# Substitutions in an antibody Fv modelled against a PadR family regulator

The target is a PadR N-terminal domain-containing transcription regulator from Pseudonocardiaceae, and its sequence here may cover only one domain.

Target sequence: MVARREPKMTLPTQLVLGVLLAEPDKEHYGLEVCQAAGLPSGTVHPILARLESCGWVTSQWEEVDPREQGRPRRRYYRMTPDGVAAAQAAVARAHGSITRLGLLRAHPAGGT

Starting Fv: VH: EVQLVQSGAEVKKPGESLKISCKGSGYSLILYRVGWVRQMPGKGLEWMGDIFDFLDWIYYSEKFKVQVTISADKSISTAYLQWSSLKASDTAMYYCARDSNNRWLPFAYWGQGTLVTVSS VL: DIVMTQTPLSLSVTPGQPASISCRSSQSLVAGSGRNYLHWYLQKPGQSPQLLIYEASNRYEGVPDRFSGSGSGTDFTLKISRVEAEDVGVYYCMQNEERPYTFGQGTKVEIK

A model of the two together, with the target as the first chain:
Amino acid sequence: MVARREPKMTLPTQLVLGVLLAEPDKEHYGLEVCQAAGLPSGTVHPILARLESCGWVTSQWEEVDPREQGRPRRRYYRMTPDGVAAAQAAVARAHGSITRLGLLRAHPAGGT
Amino acid sequence: EVQLVQSGAEVKKPGESLKISCKGSGYSLILYRVGWVRQMPGKGLEWMGDIFDFLDWIYYSEKFKVQVTISADKSISTAYLQWSSLKASDTAMYYCARDSNNRWLPFAYWGQGTLVTVSS
Amino acid sequence: DIVMTQTPLSLSVTPGQPASISCRSSQSLVAGSGRNYLHWYLQKPGQSPQLLIYEASNRYEGVPDRFSGSGSGTDFTLKISRVEAEDVGVYYCMQNEERPYTFGQGTKVEIK
Repeated sequence: MVARREPKMTLPTQLVLGVLLAEPDKEHYGLEVCQAAGLPSGTVHPILARLESCGWVTSQWEEVDPREQGRPRRRYYRMTPDGVAAAQAAVARAHGSITRLGLLRAHPAGGT
Repeated sequence: EVQLVQSGAEVKKPGESLKISCKGSGYSLILYRVGWVRQMPGKGLEWMGDIFDFLDWIYYSEKFKVQVTISADKSISTAYLQWSSLKASDTAMYYCARDSNNRWLPFAYWGQGTLVTVSS
Repeated sequence: DIVMTQTPLSLSVTPGQPASISCRSSQSLVAGSGRNYLHWYLQKPGQSPQLLIYEASNRYEGVPDRFSGSGSGTDFTLKISRVEAEDVGVYYCMQNEERPYTFGQGTKVEIK
């Protein structure tokens, strides 16, 4: 067994997982996760690291040429198939805790 | 087996309100993105918006932002699309759609559609 | 908004003959990973749409191997190697690279 310990379902961890689970098929950049979860980078990046170490998330540098983008390459995070299943189960078990803590926030309605 | 069951066809007059539903079978919709898609008679598909109820995130196409309200009820695994005042131009088929379980692919599961007819 | 343009809008095909449908996007649909956020759906007469091809080239479960997808960036193609009677309907490409998600106009495929 090479599995790492499952992360504790702290409230910030559940928020980060919620952001990833909203579009589990997509790449997510760290800053975008921070903004969407309403959490500082000092909180989010350790969570993403723990999620990666337990195999729920992978990360890679984007393949696009920085000169074409006009910015440095960004690290993106993506849920693994096993990670989506495990995260959904873990969040579902903790669901009442998130609801009782009232972790709803304003999010822009409409498209991009 | 995932199925999305939509409420039945509606015949309405302009100015009336309407709320149509999309109920997921099996596991709760709270952790899945549910989208609404309009198809006007003889026309193509248009994304209206989607909801991720876990975080209470609701996105609208600008075209529909003022026209409809998207919502969900966690306790009965149901998403809703609602109008406060229908127009004849709202006559269309309305689909709900959800990501797949095994690959989380967009709109892999579709409801059967709800035909809404608005005529004087 | 990303505009999706399909050609042709209508196809009349002799059974057993190939068919090809083009989809062009107004912006690149390629992710930092190299994945394409482009999907193909079929709506058979009187039915809801069904997913055929995801991420440009992958057949969804249960889709016959006569369906294939190709392309990257802004230009994508759906091919049916031998059209059968059950393939009749309207084919849509759809992008989910950014909101609002958008569909092509549809390509109606009929049997001669």

The site combines a helical face, including Gly18, Val19, Ala22, Gln88 and Val91, with a mostly acidic loop running from Glu23 to Glu27. Binder residues are labelled heavy or light, and unlabelled residues belong to the target. Numbering is sequential along each chain and follows no antibody scheme.

All structures and binding outcomes are computed predictions, not measurements. Each mutant is compared with its parent, the best design up to that point, and its substitutions are carried forward only if it ranks better.

## Heavy Phe52→Trp

Heavy Phe52 rests against Gly18, Leu21 and Ala22. With tryptophan in its place, the mutant ranks far worse. No reliable binding arrangement emerges, so the new contacts are unknown, but the larger indole may not fit so close to the helix.

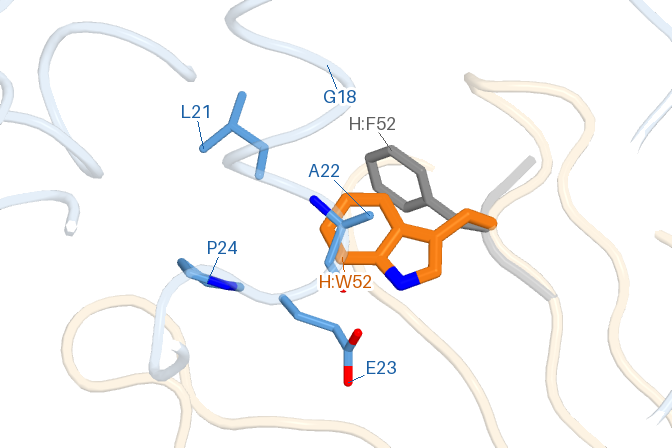
Heavy Phe52→Trp is overlaid on the parent's pose near Gly18, Leu21 and Ala22, with the old side chain gray, the new one orange and target residues blue. Dashes in these pictures mark polar contacts in a single prediction; the text goes by what most predictions agree on, which may be fewer bonds.

## Heavy Trp104→Phe

Phenylalanine replaces heavy Trp104, which lies against Pro24, Pro81, Val84 and Gln88. Predicted affinity is essentially unchanged. The smaller ring keeps the proline and valine contacts and exchanges Gln88 for Asp25 and Arg78, suggesting that either aromatic residue can cover this patch in the starting pose.

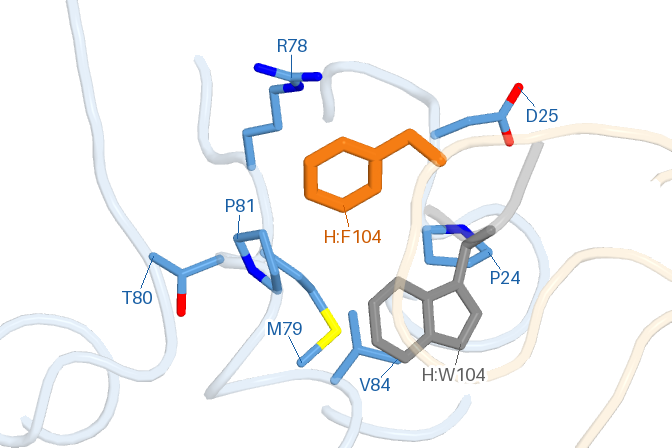
Heavy Trp104→Phe is shown with Pro24, Asp25, Arg78, Pro81 and Val84.

## Heavy Tyr27→Leu and light Arg35→Lys

Heavy Tyr27 has no persistent target contact. Light Arg35 forms a salt bridge with Glu27, hydrogen-bonds to the Asp25 backbone and lies against the similarly charged Arg78. Changing them to leucine and lysine, respectively, leaves the ranking about the same. The lysine keeps the backbone bond but loses the salt bridge. New backbone hydrogen bonds from light Gly32 and light Ser33 to Glu27 may compensate.

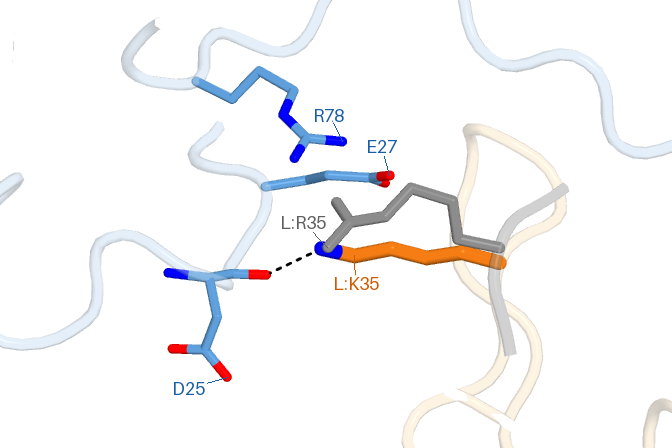
Light Arg35→Lys is shown beside Asp25, Glu27 and Arg78.

## Heavy Arg33→Tyr

Heavy Arg33, a salt-bridge partner of Glu23, becomes tyrosine. The mutant is predicted to bind about as tightly as the parent. The ring settles on Ala22, and the Fv shifts so that heavy Leu31 reaches Leu21. The added packing plausibly offsets the lost charge pair.

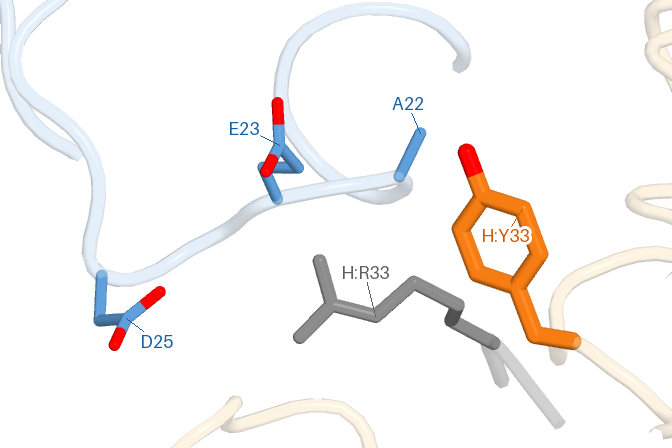
Heavy Arg33→Tyr is shown with Ala22, Glu23 and Asp25.

## Light Ala31→Phe

Light Ala31 only grazes Glu27. When it is enlarged to phenylalanine, the modelled interface deteriorates. The ring contacts Glu27 and Tyr29, and Glu27 loses its hydrogen bond to light Tyr37 while gaining one to the light Ser33 backbone. Covering a carboxylate with a nonpolar ring may cost more than the packing returns.

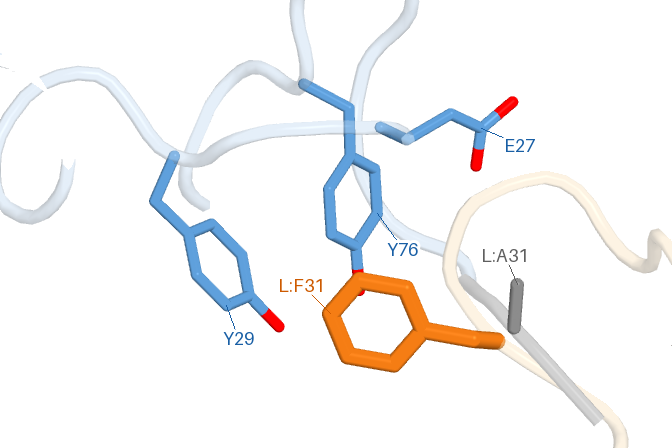
Light Ala31→Phe is shown near Glu27, Tyr29 and Tyr76.

## Heavy Trp57→Gln

Glutamine replaces heavy Trp57, which covers Val19, Ala22 and Ala36. The mutant ranks roughly level with the parent. Since glutamine makes only glancing contact with Ala22, the indole's packing seems to bring little net benefit.

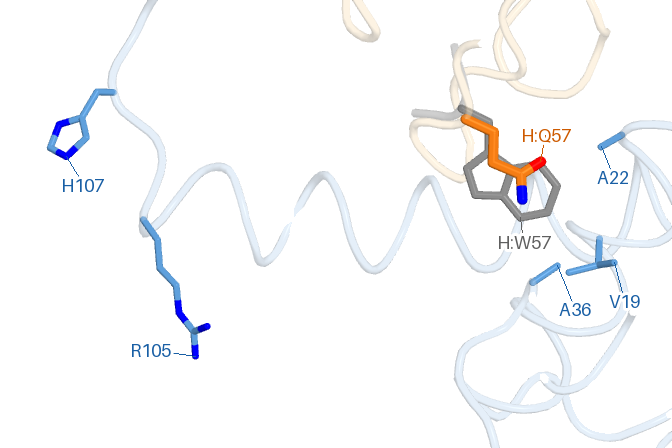
Heavy Trp57→Gln is shown with Val19, Ala22 and Ala36.

## Light Ser33→Asn and light Arg99→Gly

Light Ser33 hydrogen-bonds to Glu27 and touches Tyr76, while light Arg99 forms a salt bridge with Glu23. With asparagine and glycine in their respective places, the mutant is expected to be a much weaker binder. It cannot be placed on the target with confidence. Glycine removes a charge partner and may loosen its loop, but the asparagine could also be responsible.

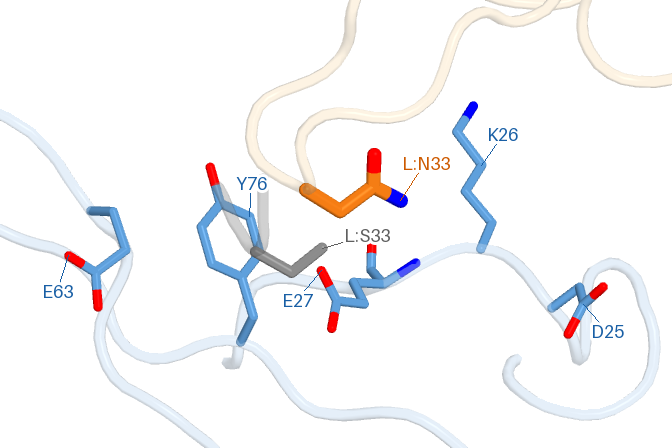
Light Ser33→Asn is shown near Asp25, Lys26, Glu27 and Tyr76.

## Heavy Trp57→Phe

Heavy Trp57, still lying over Val19, Ala22 and Ala36, now becomes phenylalanine. This mutant ranks better and becomes the parent. The Fv repositions, bringing the new ring against Leu15, Gly18 and Val19, heavy Leu55 against Gln14, and heavy Tyr59 against Ala36. A compact ring may fit the helix more comfortably than tryptophan while supplying nonpolar contact that glutamine lacks.

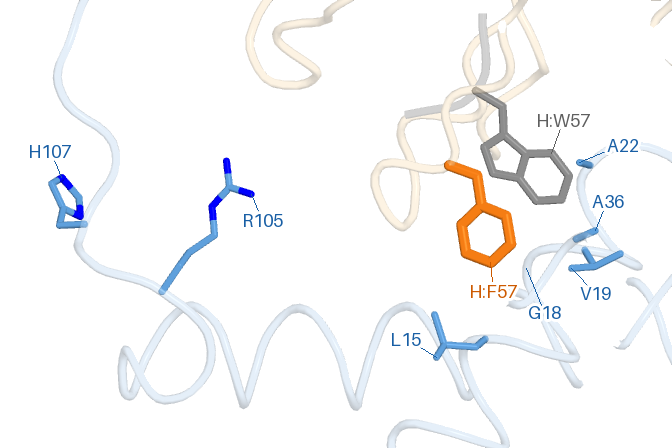
Heavy Trp57→Phe is shown with Leu15, Gly18, Val19, Ala22 and Ala36.

## Heavy Asp99→Arg

Heavy Asp99 lies near the acidic Asp25 in the starting design and merely brushes Ala22 in the current parent. With arginine here, predicted affinity is higher, and the substitution is kept. The pose moves again as the arginine extends along Pro24 and hydrogen-bonds to Gln88 and the Leu21 backbone. Its reach and hydrogen-bond donors probably help, as may the removal of a negative charge near an acidic loop.

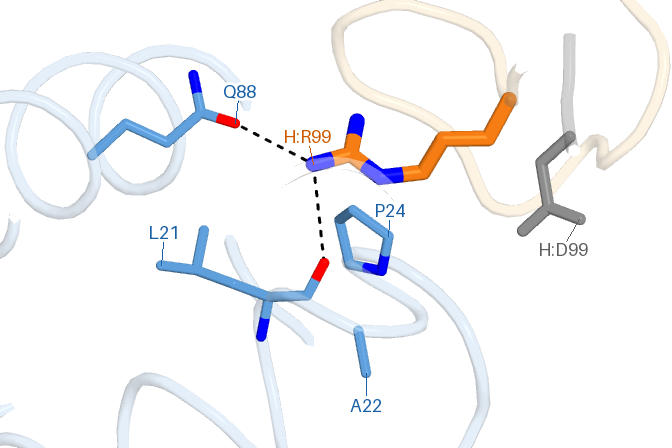
Heavy Asp99→Arg is shown among Leu21, Ala22, Pro24 and Gln88.

## Heavy Asp53→Met and light Glu97→Leu

Neither heavy Asp53 nor light Glu97 holds a lasting target contact in the parent. Replacing them with methionine and leucine, respectively, gives a mutant predicted to bind more tightly, and both substitutions are carried forward. The new residues also lack stable contacts, so direct interactions do not explain the gain. Reduced negative charge may suit the site, although the separate contributions are unknown.

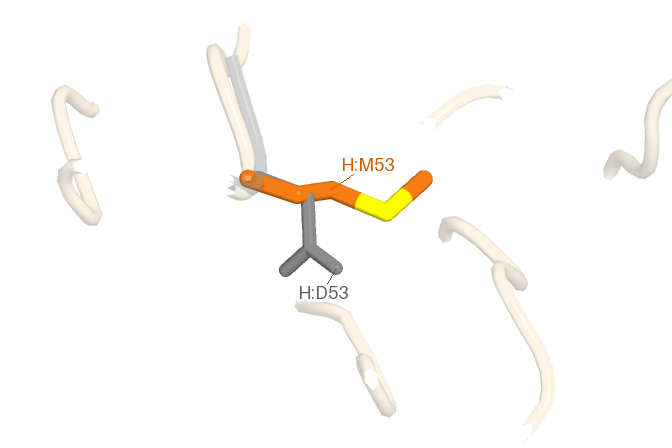
Heavy Asp53→Met is shown with no target residue close enough to draw.

## Heavy Leu31→Tyr and heavy Trp104→Phe

Tyrosine replaces heavy Leu31, which touches Gln88 and Val91. Phenylalanine replaces heavy Trp104, which now sits against Glu23 and Lys26 and bonds to Asp25 through its own backbone. The mutant is predicted to bind more weakly.

The tyrosine adds contact with Ala92 and a hydrogen bond to His95, while the phenylalanine lies toward Pro24, Met79 and Val84. Heavy Arg99 loses its bond to the Leu21 backbone, and heavy Phe54 leaves Gln14. These losses may outweigh the gains. The earlier tolerance of heavy Phe104 comes from a different pose, so the tyrosine cannot be singled out.

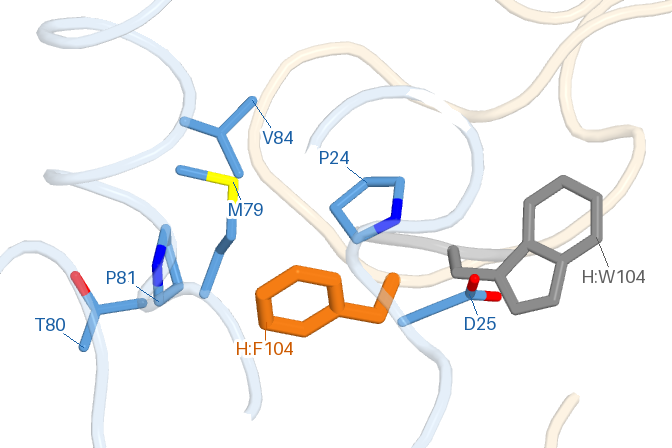
Heavy Trp104→Phe is shown with the parent overlaid on the new pose, near Pro24, Asp25, Met79, Thr80 and Val84.

## Heavy Tyr32→Ser and heavy Phe54→His

Heavy Tyr32, in marginal contact with Gln88, becomes serine. Heavy Phe54, which spans Gln14, Gly18, Val91 and His95, becomes histidine. The modelled interface deteriorates sharply. Serine makes no stable contact, histidine scarcely reaches Val91, and the shifted Fv loses packing at heavy Leu31, heavy Leu55 and heavy Phe57. A more polar ring may unsettle this hydrophobic cluster, though the serine could contribute too.

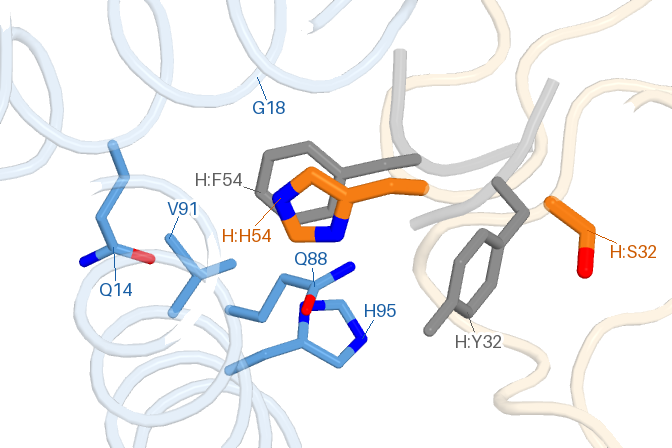
Heavy Phe54→His and heavy Tyr32→Ser are shown with Gln14, Gly18, Gln88, Val91 and His95.

## Heavy Phe54→Tyr

This substitution adds a hydroxyl to the ring lying among Gln14, Gly18, Val91 and His95. Predicted affinity stays about the same. Tyrosine hydrogen-bonds to Gln14 and preserves the remaining packing. The new bond may simply repay the cost of taking the hydroxyl out of water.

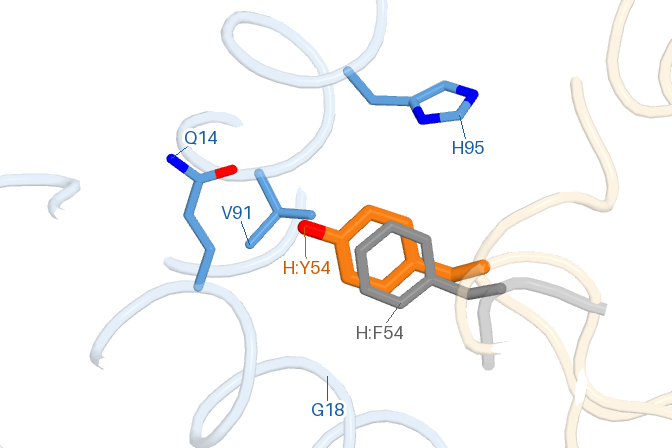
Heavy Phe54→Tyr is shown among Gln14, Gly18, Val91 and His95.

## Heavy Phe54→Ser

Serine removes the ring that contacts Gln14, Gly18, Val91 and His95. The mutant ranks worse than the parent. Only a faint contact with His95 remains at this position. Together with the tolerance of tyrosine, this suggests that a large aromatic surface is what bridges the helices.

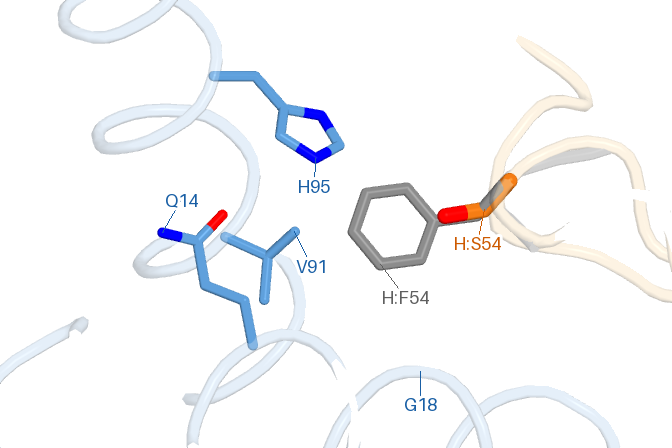
Heavy Phe54→Ser is shown with Gln14, Gly18, Val91 and His95.

## The resulting design and the target's preferences

The best design combines heavy Trp57→Phe, heavy Asp99→Arg, heavy Asp53→Met and light Glu97→Leu. It ranks far better than the starting Fv, and its interface is predicted with confidence.

Final Fv: VH: EVQLVQSGAEVKKPGESLKISCKGSGYSLILYRVGWVRQMPGKGLEWMGDIFMFLDFIYYSEKFKVQVTISADKSISTAYLQWSSLKASDTAMYYCARRSNNRWLPFAYWGQGTLVTVSS VL: DIVMTQTPLSLSVTPGQPASISCRSSQSLVAGSGRNYLHWYLQKPGQSPQLLIYEASNRYEGVPDRFSGSGSGTDFTLKISRVEAEDVGVYYCMQNLERPYTFGQGTKVEIK

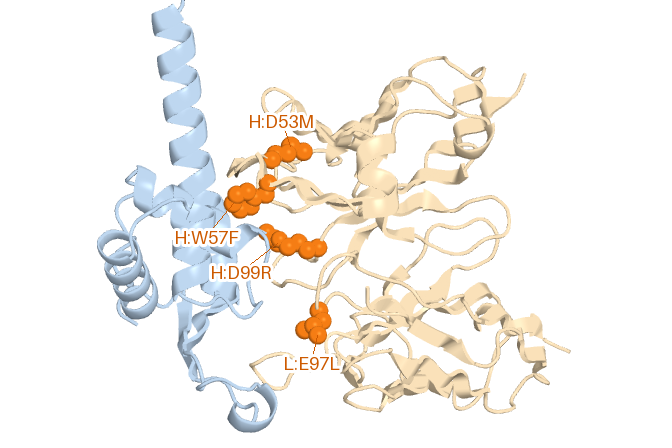
The final complex is shown with the target pale blue, the binder pale orange and the side chains that differ from the start as orange spheres.

On the helical face, the predictions favor closely fitted hydrophobic side chains: phenylalanine at heavy 52 and heavy 57, and phenylalanine or tyrosine at heavy 54, flanked by heavy Leu31 and heavy Leu55.

Around the acidic loop, they favor positive charge and hydrogen-bond donors. Heavy Arg99 links Leu21 to Gln88, while heavy Trp104 lies along the loop. Heavy Arg33 and light Arg99 pair with Glu23, and heavy Arg103 pairs with Asp25. Light Ser33, light Arg35 and light Tyr37 hold Glu27. Not every salt bridge appears essential, since heavy 33 tolerates tyrosine and light 35 tolerates lysine in the starting design.

The predictions argue against tryptophan at heavy 52, a small polar residue at heavy 54, a bulky ring at light 31 and, more tentatively, surplus acidic residues in the binding loops. Extra contacts alone do not raise predicted affinity, and side chains fare best when their size and charge match the surface they face.